The starting design was a 126-residue nanobody modelled against coenzyme PQQ synthesis protein D (PqqD) from Amycolatopsis cihanbeyliensis. All structures and binding outcomes here were computed, not measured.

Target sequence: MTFHEHVTMTETDYGVVLLDLRSGQYFQLNPTAATVVRILRDGGDVAGAVDAVVGAFDVDRQRAEQDVTALLSDLRDSGVLAP

Starting design: EVQLQASGGGLVQAGGSLRLSCAASGRTFNIAMMAWFRQAPGKEREFVTAILWIDGITSYTDSVKGRFTISRDNAKNTVYLEMNSLKPEDTAVYYCATYLYTDDYNRGIQRGKAYWGQGTQVTVSS

Co-folded model of the target and the binder:
């Protein structure tokens, strides 16, 4: 999975900000969501994103899988992910 | 409901410097971030730099790191872009943008909308 070329990413101490240059929409991501997007930026997959969330936030793997899947669906529906 | 006024562009020789400013007015109480973008002829608009409004954390595209500096004056709702060691490749229309917090929150994502100023032309001659 990758971001559309018109989406930029800014790292913050509190997470990540995504800006869609074509729509003018921006998205401020909390630490959990930011962890997922960093994995995608670096060429990772869903499994890698789940591993990172479990490792960083001490959460149940099944719950992390559900949350990551829902987050990716939301990002795709918002137009920030490339097909 | 928010207006942006950018200024400071011009013509400069390679190696030179310019300082851009962008002042926000109107409904400015919920500014989350301000940013600079640029668009060169025949290219898409590209991100240059941003500053988070409250904590002052900055980000830069790789091609300007070490040469450009963004700063802010929260009391004046103004951002500045100090551009040093300018190259012909920096020639573009520079746009400032502000991003306002909204109450549109879903699954750890807070959505907002950017507001754009008019551009200011920067031309770097070789």
């Amino acid at each position: 999975m990758t971001f559309h070329e018109h989406v930029t990413m800014t790292e913050t101490d509190y997470g990540v900000v995504l800006l869609d240059l074509r729509s003018g929409q921006y998205f401020q991501l909390n630490p959990t969501a930011a962890t997922v997007v960093r994995i995608l930026r670096d060429g990772g997959d869903v499994a890698g994103a789940v591993d990172a969330v479990v490792g960083a936030f001490d959460v149940d793997r099944q719950r992390a899988e559900q949350d990551v899947t829902a987050l990716l669906s939301d990002l795709r529906d918002s137009g920030v992910l490339a097909p | 409901e928010v207006q942006l006024q950018a200024s400071g562009g011009g013509l400069v020789q390679a190696g030179g410097s310019l300082r851009l400013s962008c002042a926000a007015s109107g409904r400015t109480f919920n500014i989350a971030m301000m940013a600079w973008f640029r668009q060169a002829p025949g290219k898409e608009r590209e991100f240059v730099t941003a500053i988070l409004w409250i904590d002052g954390i900055t980000s830069y595209t790789d091609s300007v790191k070490g040469r450009f500096t963004i700063s802010r004056d929260n009391a004046k709702n103004t951002v500045y872009l100090e551009m040093n060691s300018l190259k012909p490749e920096d020639t573009a229309v520079y746009y400032c943008a502000t991003y306002l917090y909204t109450d549109d929150y879903n699954r750890g994502i807070q959505r907002g909308k950017a507001y754009w100023g008019q551009g200011t032309q920067v031309t770097v001659s070789s």

Numbering runs sequentially along each chain, without an antibody scheme. The binder's CDR3 loop lay along a target strand, with G108, Q110 and G112 making backbone-to-backbone hydrogen bonds to target N30, Q28 and Y26, respectively. Binder I109 nestled against target F27, L71 and L75, while R107 formed a salt bridge with target D74. Nearby, binder Y99 rested on target L19 and Y26, and CDR2 covered the region around target T12 and Y14.

## Step 1: A32I, S59Q, Q110H, A114W

Together, A32I, S59Q, Q110H and A114W ranked lower than the start, which remained the current lead. The original residues had contacted target Y26, T10, Q28 and G24, respectively. The variant could not be placed reliably, so crowding by the larger side chains is only a guess, and no single change can be blamed.

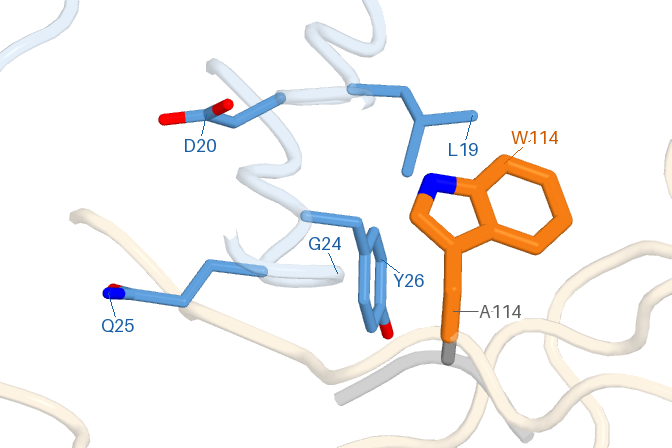
A114W laid onto the earlier pose near target L19, G24 and Y26, with the old side chain gray, the new one orange and target residues blue. In every panel, a dashed line is a polar contact in that particular model; only those that persist from model to model count as bonds in the text.

## Step 2: G112I

G112I left the ranking about level and was not kept. The glycine had bonded to target Y26 through its backbone. Isoleucine could in principle do the same, but its position was too uncertain to tell.

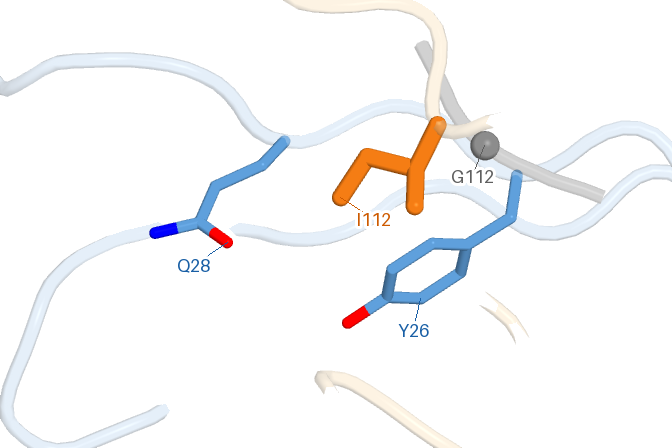
G112I beside target Y26 and Q28.

## Step 3: R107M

R107M brought a predicted loss and was dropped. Arginine had lain against target A70 and paired with D74 on the same helix. No dependable pose emerged, but methionine offers a carboxylate no good polar partner, which may explain the result.

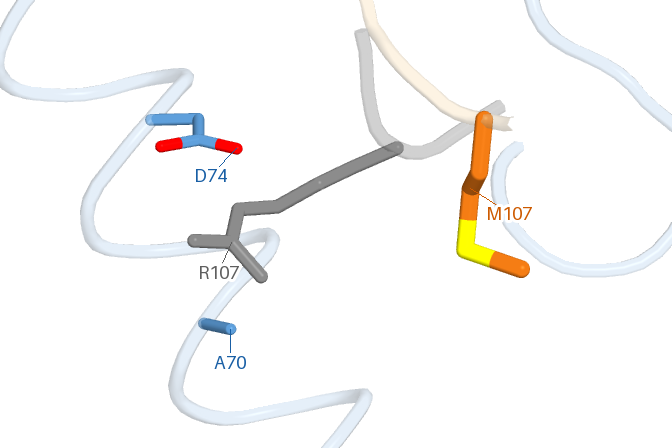
R107M laid onto the earlier pose, with target A70 and D74.

## Step 4: R111I

With R111I, the design ranked about the same, and the current lead stood. Arginine had touched target F27 and hydrogen-bonded to target S78. Isoleucine's side chain cannot make that bond, hinting that it mattered little here, although the new contacts were unresolved.

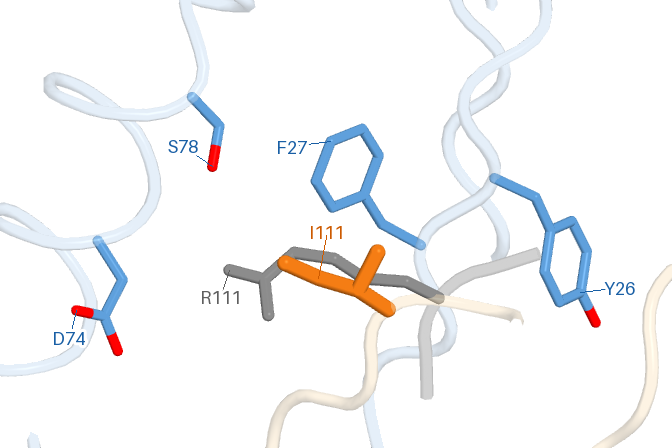
R111I near target F27, D74 and S78.

## Step 5: G112Y

G112Y produced no clear predicted gain or loss and was set aside. As with isoleucine, the model was too uncertain to show whether the backbone bond to target Y26 survived.

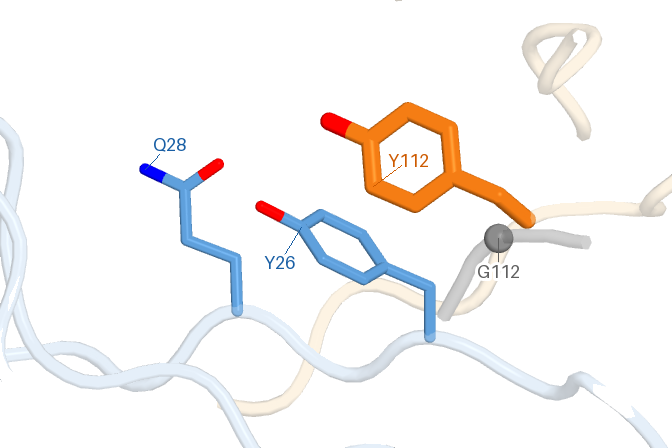
G112Y beside target Y26 and Q28.

## Step 6: L52H, I54S, Q110R, G112A

Combining L52H, I54S, Q110R and G112A gave a large predicted gain, and this design became the current lead. In CDR2, H52 kept leucine's packing against target T12 and V17 and added a hydrogen bond to target Y14, as a ring with polar nitrogens can. S54 grazed that tyrosine, whereas I54 had made no steady contact.

In CDR3, R110 and A112 preserved the backbone bonds, and alanine added packing against target Y26. Elsewhere, binder D55 gained a bond to the backbone of target D13, despite their like charges, and A114 lost contact with target G24. The new contacts plausibly helped, but the four changes share the credit.

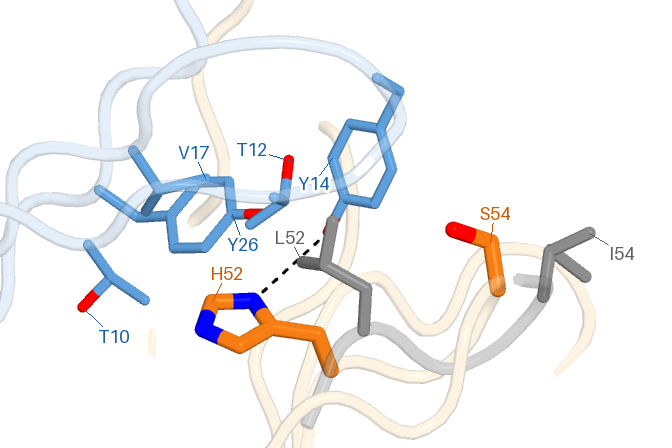
L52H and I54S with target T12, Y14 and V17.

## Step 7: A32I, M33Y, D55N, A112M

The set A32I, M33Y, D55N and A112M ranked far lower and was discarded. Binder A32 and M33 in CDR1, along with A112, had all touched target Y26, so enlarging all three may have crowded that ring. D55N removed a negative charge near target D13, but without a trustworthy pose the contacts could not explain the outcome.

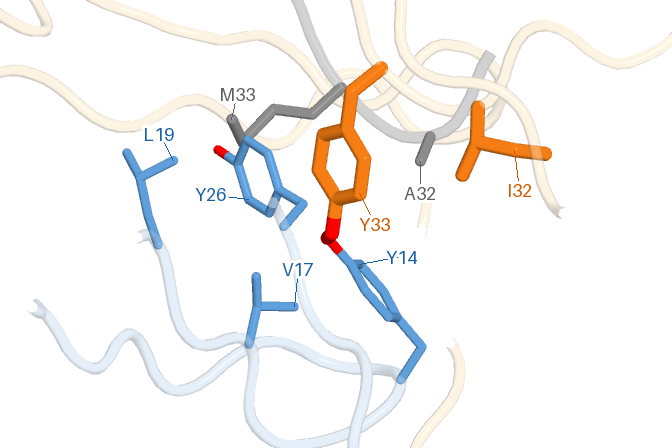
M33Y and A32I near target Y14, L19 and Y26.

## Step 8: Y99T, R107Y, R110W, A112V

A predicted loss followed Y99T, R107Y, R110W and A112V, and none was retained. The pose shifted. T99 hydrogen-bonded to target Y26 but gave up tyrosine's packing on target L19 and Y26. Y107 kept contact with target A70 without the salt bridge, and V112 lost the backbone bond to target Y26. W110 held its backbone bond and added packing on target Q28, apparently too little to compensate.

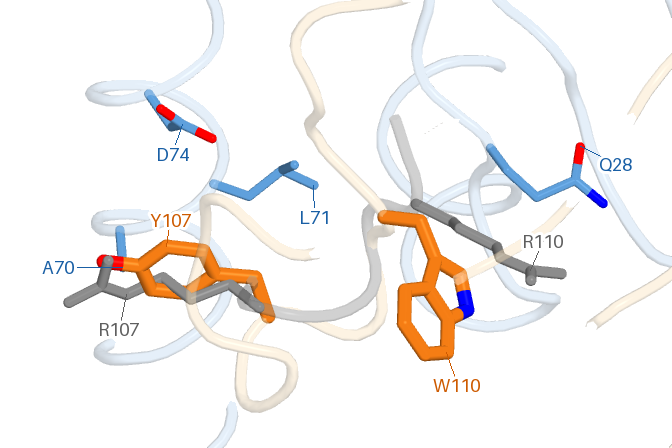
R107Y and R110W with target Q28, A70 and D74.

## Step 9: R107N

R107N ranked higher and was carried into the current lead. Asparagine stayed against target A70 and replaced the salt bridge to target D74 with a hydrogen bond. Binder R111 took over the salt bridge and I109 gained contact with the same aspartate, while binder N106 lost its bond to it. A shorter polar side chain may have let the loop settle better around this acidic spot.

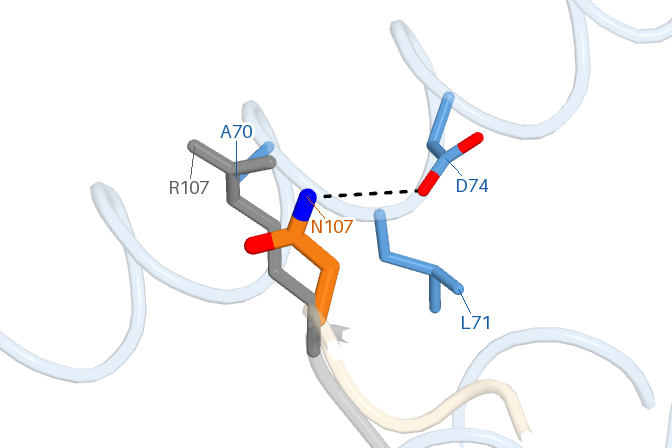
R107N beside target A70, L71 and D74.

## Step 10: R111F

R111F led to a predicted loss, so arginine stayed. Phenylalanine still met target F27 but could make neither the salt bridge to target D74 nor the hydrogen bond to target S78. When R111I ranked level earlier, R111 had not yet formed that bridge, which suggests its charge had since become more valuable.

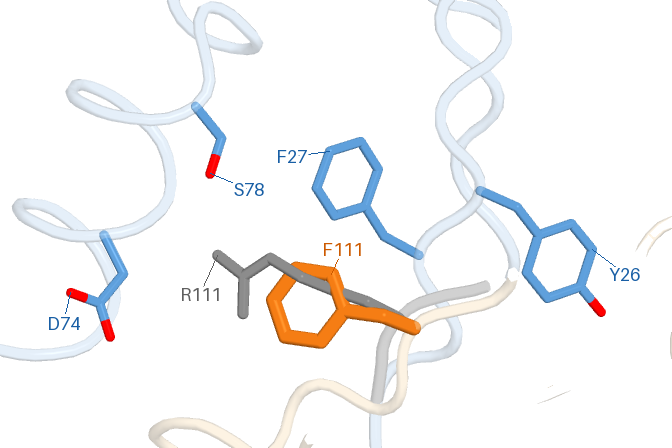
R111F near target F27, D74 and S78.

## Step 11: Y101L

The CDR3 change Y101L yielded a predicted gain and joined the current lead. Tyrosine had packed against target Q28 and hydrogen-bonded to it, whereas leucine only brushed target Y26 and Q28. These local contacts do not explain the gain. The benefit may have been indirect, since binder A32 gained a backbone hydrogen bond to target Y14 and N107 added packing on target D74.

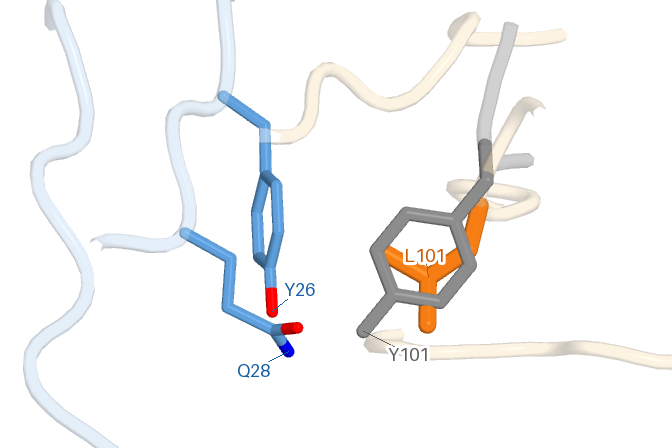
Y101L with target Y26 and Q28.

## Step 12: H52I, S54M, Y99M, R110Y

With H52I, S54M, Y99M and R110Y, the design ranked far lower and was not pursued. I52 still touched target T10 but lost histidine's contacts with target T12, V17 and Y14. M99 lost target L19 and the hydrogen bond to the backbone of target G24. M54 and Y110 kept their predecessors' contacts, making positions 52 and 99 the likelier causes, though neither was isolated.

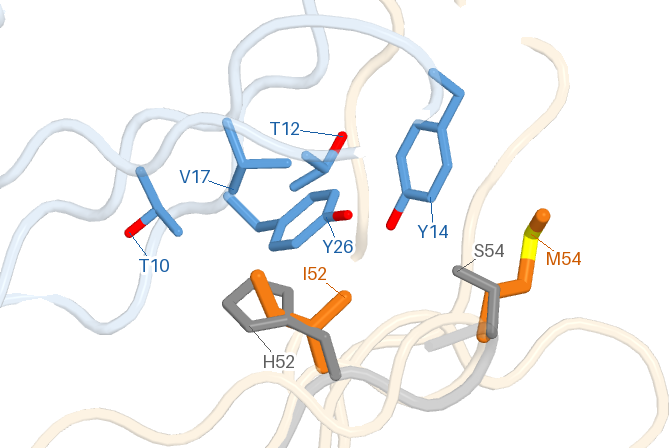
H52I and S54M near target T10, T12, Y14 and V17.

## Step 13: G108V

G108V alone caused a large predicted loss, and glycine was retained. Valine preserved the backbone bond to target N30 and reached target L71, but neighbouring N107 lost its packing on target A70 and its bond to target D74. Binder A32 also lost its bond to target Y14. Glycine's small size or backbone freedom probably suited this approach to the helix.

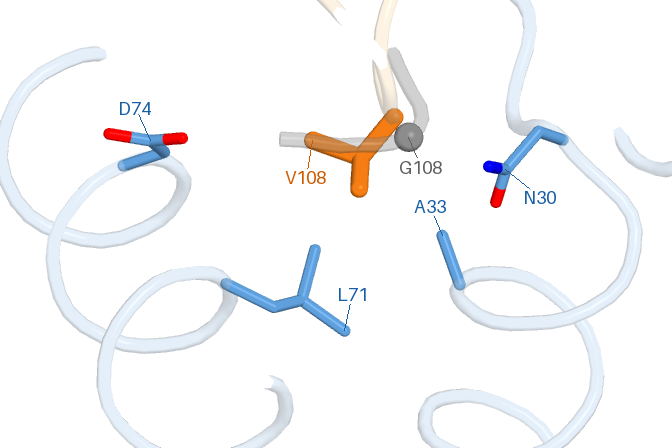
G108V among target N30, L71 and D74.

## Step 14: Y99R

Y99R ranked far below the current lead and was dropped. Arginine reproduced tyrosine's contacts with target G24 and Y26 but not with target L19, and the bond from binder A32 to target Y14 disappeared. Every replacement tried at 99 lost target L19, suggesting that a broad aromatic ring suited this hydrophobic patch.

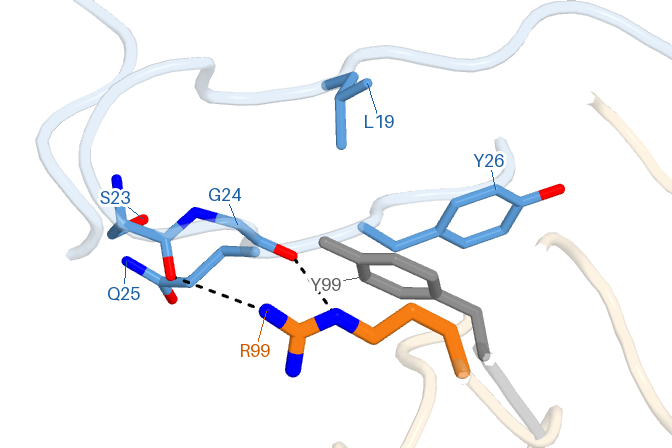
Y99R beside target L19, G24 and Y26.

## Step 15: R110G

For R110G the result was a predicted loss, leaving the current lead unchanged. The backbone bond to target Q28 persisted, so direct contacts explained little, although binder N107 lost its packing on target D74. Glycine may have made this strand-like segment too flexible.

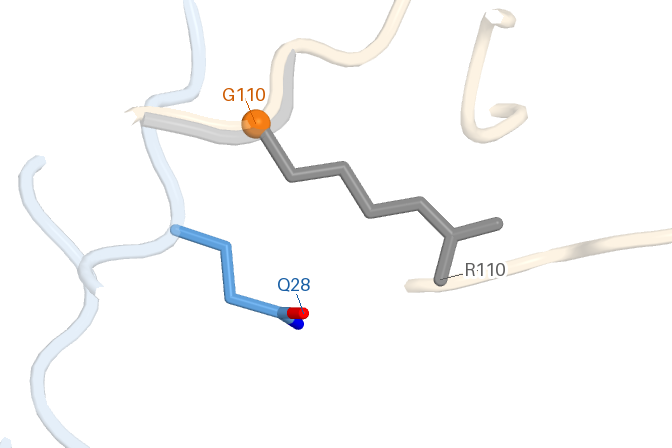
R110G with target Q28.

## Step 16: D55I, I57A, G108I, I109H

Making D55I, I57A, G108I and I109H together gave a large predicted loss, and all were discarded. In CDR2, I55 lost the bond to target D13, A57 lost target T12, and H52 no longer bonded to target Y14. In CDR3, I108 kept its backbone bond and touched target A70 and L71. H109 met target F27 and L29 but lost isoleucine's contacts with target L71, D74 and L75. With both loops disturbed, the cause could not be narrowed to one change.

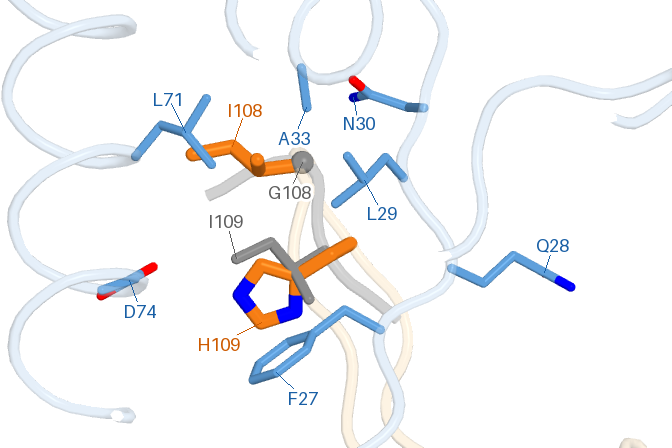
I109H and G108I near target F27, L29, N30 and L71.

## The final design and what the target favors

The best design came from step 11 and carried L52H, I54S, Y101L, R107N, Q110R and G112A. It ranked far higher than the start, with a confidently predicted interface.

Final design: EVQLQASGGGLVQAGGSLRLSCAASGRTFNIAMMAWFRQAPGKEREFVTAIHWSDGITSYTDSVKGRFTISRDNAKNTVYLEMNSLKPEDTAVYYCATYLLTDDYNNGIRRAKAYWGQGTQVTVSS

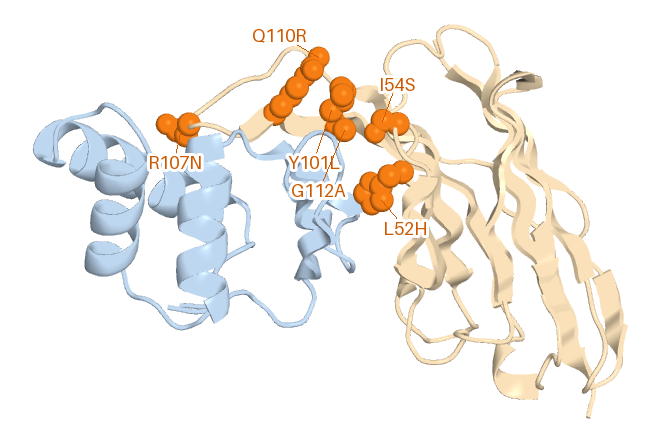
The whole final complex, with the target pale blue, the binder pale orange and side chains that differ from the start as orange spheres.

The predictions favor a CDR3 whose backbone pairs with target N30, Q28 and Y26, using glycine at 108, a residue such as arginine rather than glycine at 110, and a compact alanine at 112. Toward the target helix, they favor a short polar N107 and a positive R111 around target D74. Hydrophobic I109 bridged target F27, L71 and L75, though it was never changed alone.

Across the rest of the site, the models favor aromatic Y99 over target L19 and Y26, leucine rather than tyrosine at 101, and a CDR2 that both packs and hydrogen-bonds along target T12 to Y14. Support for H52 and A112 comes only from combined changes. The predictions argue against bulk at 108, removing the polar partners of target D74 and, less certainly, enlarging several residues around target Y26 at once.